The target was a GAF domain-containing protein from Sphingomonas.

Target sequence: MSPHPANEAQREQAVIRSGALHATGRAELQRVVDLACETFVAPMSSVSIVFRDWQYLIATKGMKAGVYRRSTSFCGHAIMAPDTTFCVPDATRDPRFAGNPVVTDGMELRFYAGAPIIDDHGLPLGTICVIDVEPREPISPSEAQCLETLAADIMAIFHRHALVPTGEPV

Starting nanobody (VHH), numbered sequentially along the chain: QVQLAESGGGLVQPGGSLRLSCSASGGIGGIAIMGWYRQAPGKQRELVASIFEGGFVATNYADSVKGRFTISRDNVEKRVYLEMNNLKPEDTAVYYCNAIDPRGEYWGQGTQVTVSS

All structures and binding effects described here came from computation, and none was measured.

## Variant 1: CDR1 and CDR3

The binder substitutions G29Q and A32L in CDR1, with E105Y in CDR3, gave a large predicted loss. In the starting design, binder G29 had grazed target H22 and L163, A32 had rested against target L21 and H22, and E105 had formed a salt bridge with target R52. Tyrosine could not supply that charge, but the variant had no reliable pose, and no single substitution could be blamed.

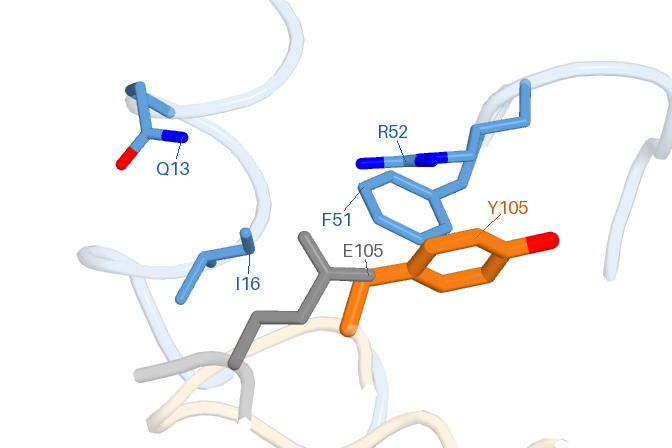
E105Y near target Q13, I16, F51 and R52, with the old side chain in gray, the new in orange and target residues in blue. The close-ups each come from a single predicted structure, whose polar contacts are dashed; the description keeps to bonds found in a majority of the models.

## Variant 2: Position 32

A32S ranked worse than the starting design. Serine hydrogen-bonded to target H22 and the backbone of L21, but gave up alanine's packing against L21, while binder P102 lost contact with target L163. The hydrogen bonds may not have repaid the cost of removing a hydroxyl from water.

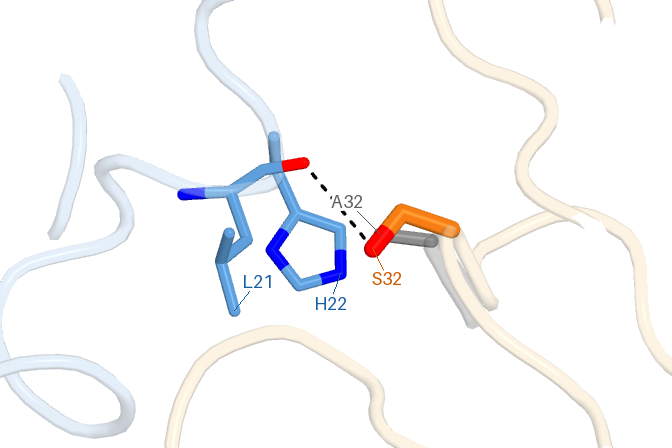
A32S beside target L21 and H22.

## Variant 3: Position 29

G29V was predicted to destabilize the complex greatly. Glycine had only skimmed the target, yet valine left no dependable binding pose. Since the variant containing G29Q also fared badly, CDR1 may need glycine's small size or backbone freedom here.

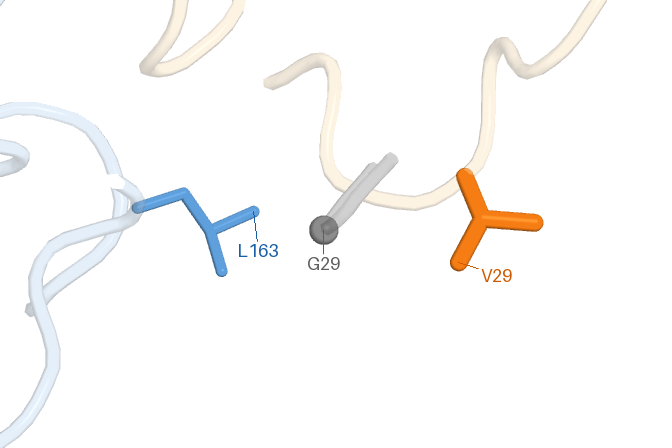
G29V overlaid on the earlier pose, near target L163.

## Variant 4: Position 28

I28T, in CDR1, brought a predicted gain and became the running best. Isoleucine had leaned on target L163, whereas threonine made no lasting target contact, and binder P102 also parted from L163. The contacts did not explain the gain, although they suggested that this packing was dispensable.

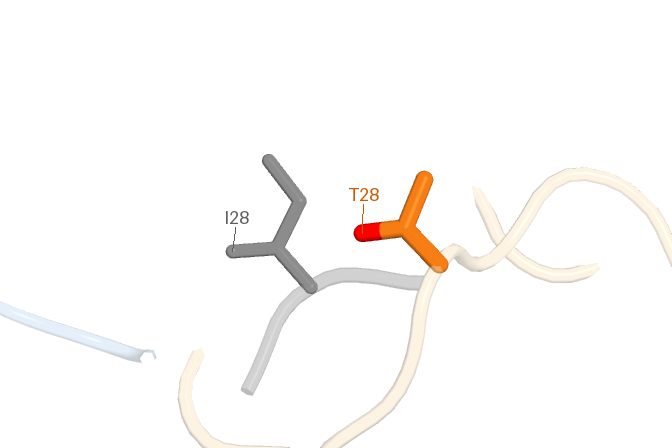
I28T with the old binder overlaid on the new pose and no target residue near enough to draw.

## Variant 5: Tryptophan at 33

Added to the I28T design, the CDR1 substitution I33W ranked far worse. Isoleucine had lain against the ring of target Y56, and with tryptophan the binder could not be placed with confidence. The indole was perhaps too bulky for this site.

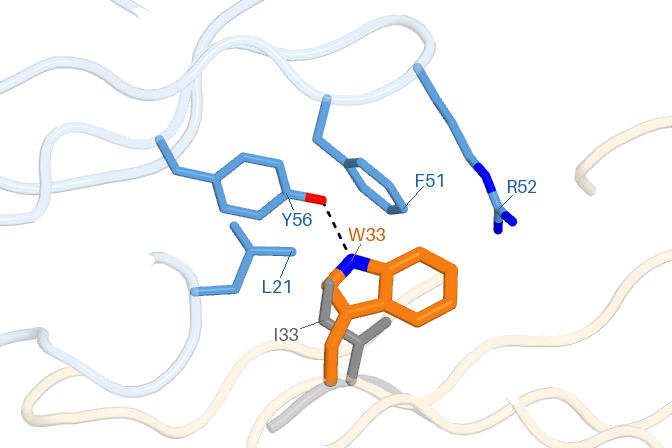
I33W among target L21, F51, R52 and Y56.

## Variant 6: Alanine at 33

I33A produced a large predicted loss. No convincing pose emerged, possibly because a methyl group could not replace isoleucine's contact with target Y56. Together with I33W, this pointed to a need for a medium-sized hydrophobic side chain.

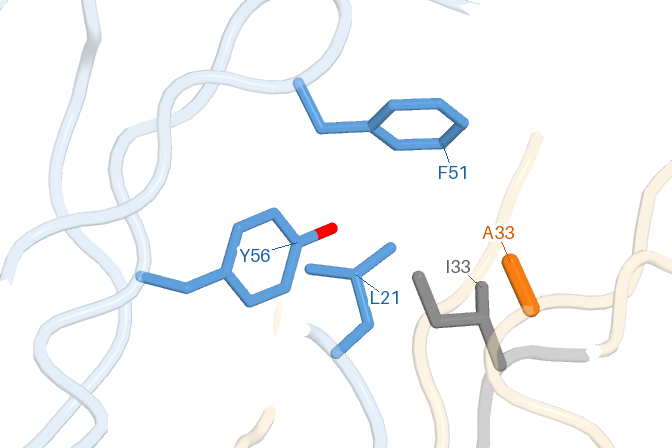
I33A near target L21, F51 and Y56.

## Variant 7: Across the CDRs

Together, A32M in CDR1, A58F in CDR2 and I100E in CDR3 were predicted to destabilize the complex severely. Binder A32 had touched target H22, A58 had met target V67, and I100 had nestled against target I16 and F51. The new pose was uncertain. Crowding at either alanine site was a plausible cause, as was placing a charge against nonpolar surface.

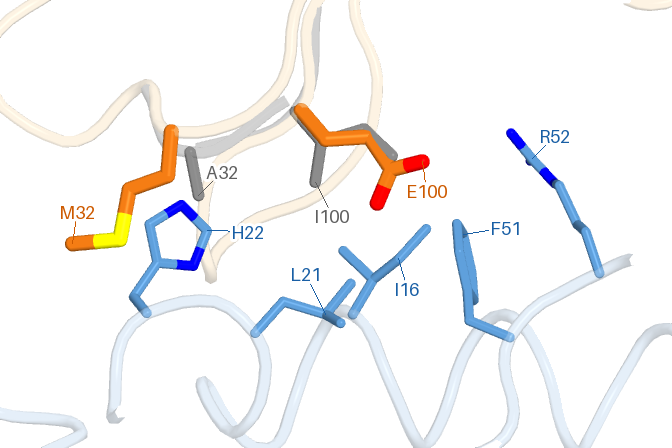
I100E and A32M overlaid on the earlier pose, with target I16, L21, H22, F51 and R52.

## Variant 8: Position 101

With D101S in CDR3, the ranking was essentially unchanged, and the substitution was not kept. Aspartate had brushed target I16 and H22, and serine brushed only H22. Binder I100 also lost its packing on target I16. The charge at this peripheral position appeared to matter little.

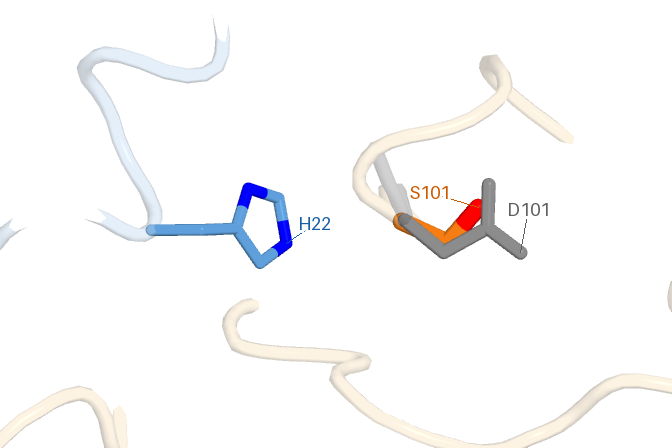
D101S beside target H22.

## Variant 9: Position 52

F52Y, in CDR2, was predicted to stabilize the complex and joined I28T in the running best. The ring stayed against target Y56 and V67, while the added hydroxyl hydrogen-bonded to target T24 and the backbone of L21. Gaining polar contacts with the packing intact apparently outweighed the loss of a backbone hydrogen bond from binder G54 to target T24.

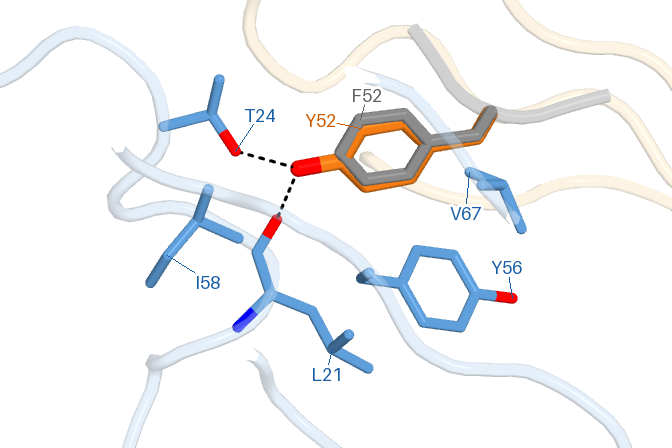
F52Y among target L21, T24, Y56, I58 and V67.

## Variant 10: CDR2 and CDR3

Y52F and G55L in CDR2, combined with R103Y in CDR3, ranked far worse than the running best. Phenylalanine lacked the hydrogen bonds of binder Y52, and L55 found no steady partner. Binder Y103 lay along target L163, V164 and P165, but the backbones of binder A32 and I100 lost their bonds to target H22, and binder F56 left target T24. The new packing seemingly could not offset these losses, although the separate effects remained unresolved.

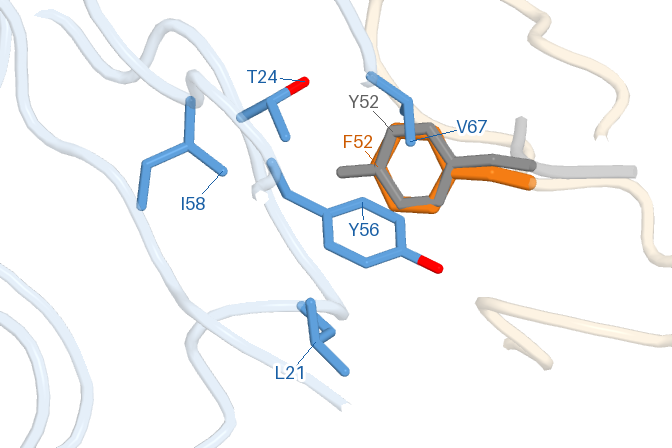
Y52F with target L21, T24, Y56, I58 and V67.

## Variant 11: Positions 32, 52 and 101

A32Q, Y52V and D101A led to a large predicted loss. Binder Q32 hydrogen-bonded to the target backbone at I16, A20 and L21, V52 lacked tyrosine's hydrogen bonds and its contact with target V67, and A101 remained marginal. The pose shifted, separating binder F56 from target G66 and V67 and breaking the bond between binder G30 and target H22. New hydrogen bonds apparently did not compensate for the disturbed fit.

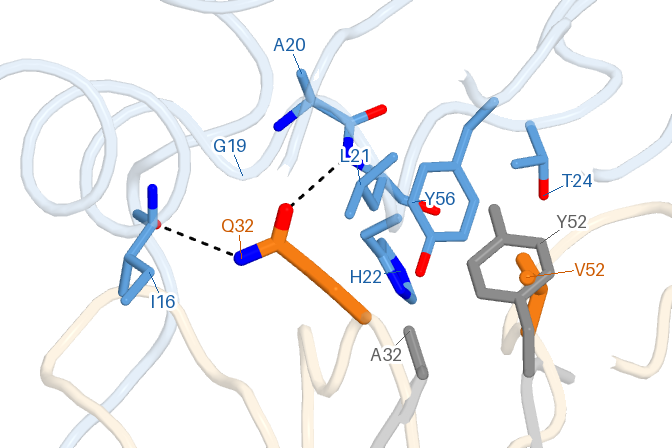
A32Q and Y52V near target I16, A20, L21, H22, T24 and Y56.

## Variant 12: Positions 33, 56 and 104

I33L in CDR1, F56Y in CDR2 and G104D in CDR3 ranked better, and all were carried into the running best. Binder L33 preserved the packing against target F51 and Y56, and D104, like glycine, scarcely reached target I16. Binder Y56 kept the ring's contacts with target T24, A65, G66 and V67, adding packing on L57 and hydrogen bonds to the backbone of L57 and G66. These bonds offered a plausible explanation, but no substitution was tested alone.

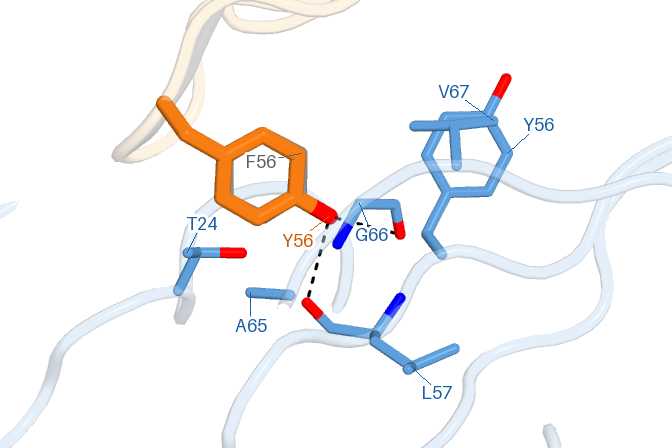
F56Y among target T24, Y56, L57, A65, G66 and V67.

## Variant 13: Position 30

G30A, in CDR1, left predicted stability about the same and was not adopted. The hydrogen bond to target H22 persisted, as expected for a contact made by the binder's backbone, and the methyl group added no new interaction.

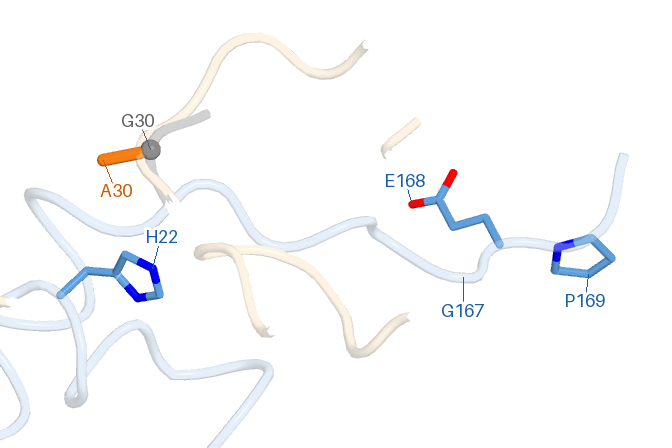
G30A near target H22, G167, E168 and P169.

## Variant 14: Positions 52, 56 and 105

For Y52F, Y56F and E105P in the binder, the predicted loss was large. The substitutions removed the hydroxyls that had bonded to target L21, T24, L57 and G66, along with the carboxylate paired with target R52. Proline might also have distorted CDR3. With no trustworthy pose and simultaneous changes, these causes could not be separated.

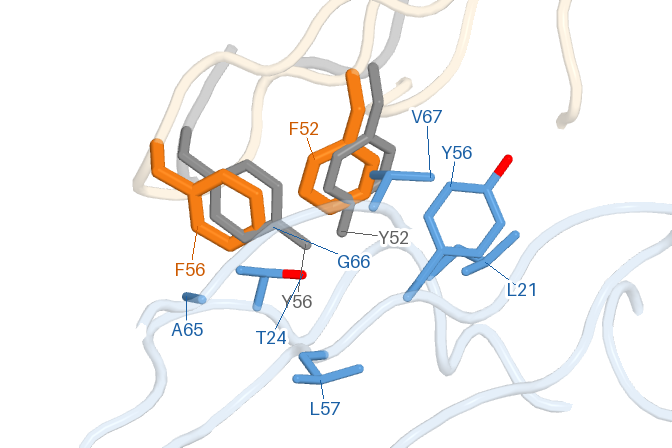
Binder Y56F and Y52F with target L21, T24, Y56, L57, G66 and V67.

## Variant 15: Position 31

I31T, in CDR1, was predicted to destabilize the complex strongly. Isoleucine had made only glancing contact with target H22, so the contacts did not explain why the threonine variant lacked a reliable pose. The larger nonpolar side chain may have supported the loop itself.

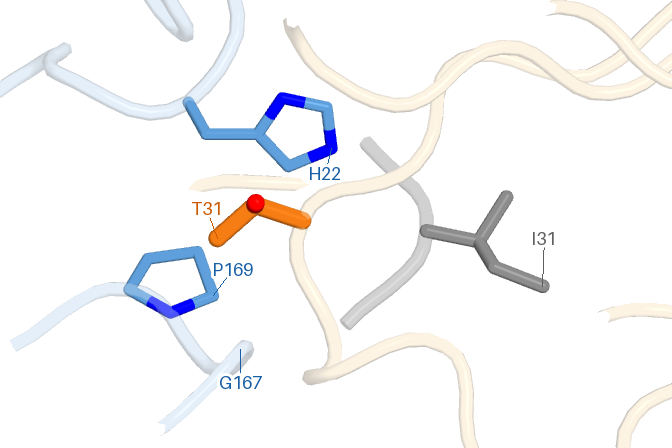
I31T overlaid on the earlier pose, near target H22, G167 and P169.

## Variant 16: Position 58

A58G, in CDR2, ranked far worse. Alanine's methyl group had sat against target V67, and without it the binding mode became uncertain. Lost packing, a looser backbone or both could have been responsible.

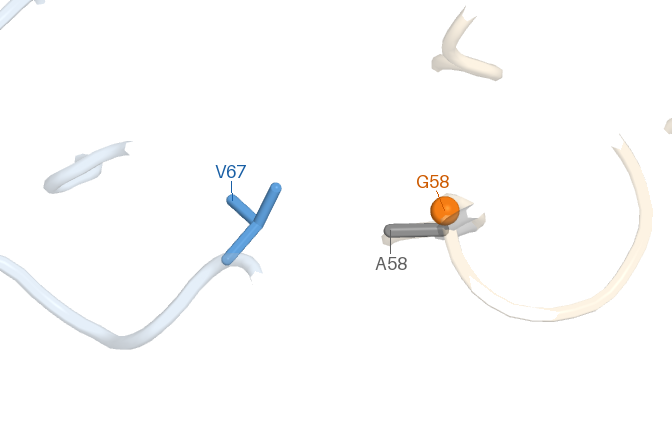
A58G overlaid on the earlier pose, beside target V67.

## What the predictions favored

The best design overall was variant 12, which carried I28T, I33L, F52Y, F56Y and G104D. It ranked far better than the starting design and had a confidently predicted interface.

Final sequence: QVQLAESGGGLVQPGGSLRLSCSASGGTGGIALMGWYRQAPGKQRELVASIYEGGYVATNYADSVKGRFTISRDNVEKRVYLEMNNLKPEDTAVYYCNAIDPRDEYWGQGTQVTVSS

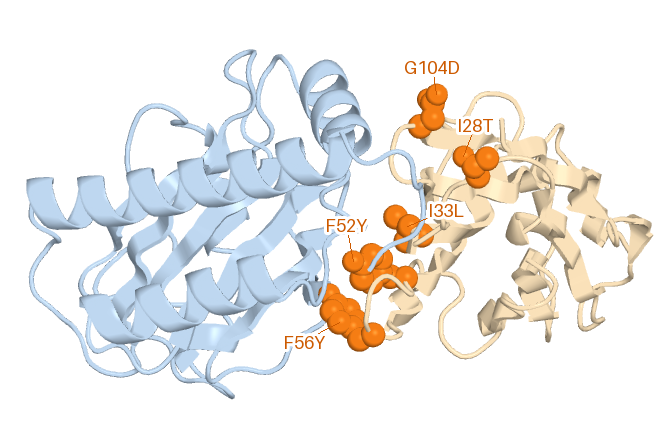
The final complex, with the target in pale blue, the binder in pale orange and side chains that differ from the start as orange spheres.

In CDR2, the predictions favored tyrosines at binder positions 52 and 56, whose rings packed around target V67 while their hydroxyls reached the target backbone. The evidence was direct for 52 and came only from combined substitutions for 56. They also favored alanine at binder 58 against target V67, alanine at binder 32 against target H22, and leucine or isoleucine at binder 33 against target F51 and Y56.

The best design kept binder I100 against target I16 and F51, and backbone hydrogen bonds from binder G30, A32 and I100 to target H22. Acidic binder E105 paired with target R52, although neither it nor I100 was varied alone. Framework contacts, including binder Y37 with target R52, L47 with target W54 and D63 with target R69, were retained but untested.

Threonine was preferred to isoleucine at binder 28, and modest changes at 30 and 101 were tolerated. The predictions argued against enlarging binder G29, making I31 or A32 polar, moving far from a medium size at 33, or removing the methyl of A58. Variants that gained contacts while giving up established ones around target H22 and V67 ranked worse.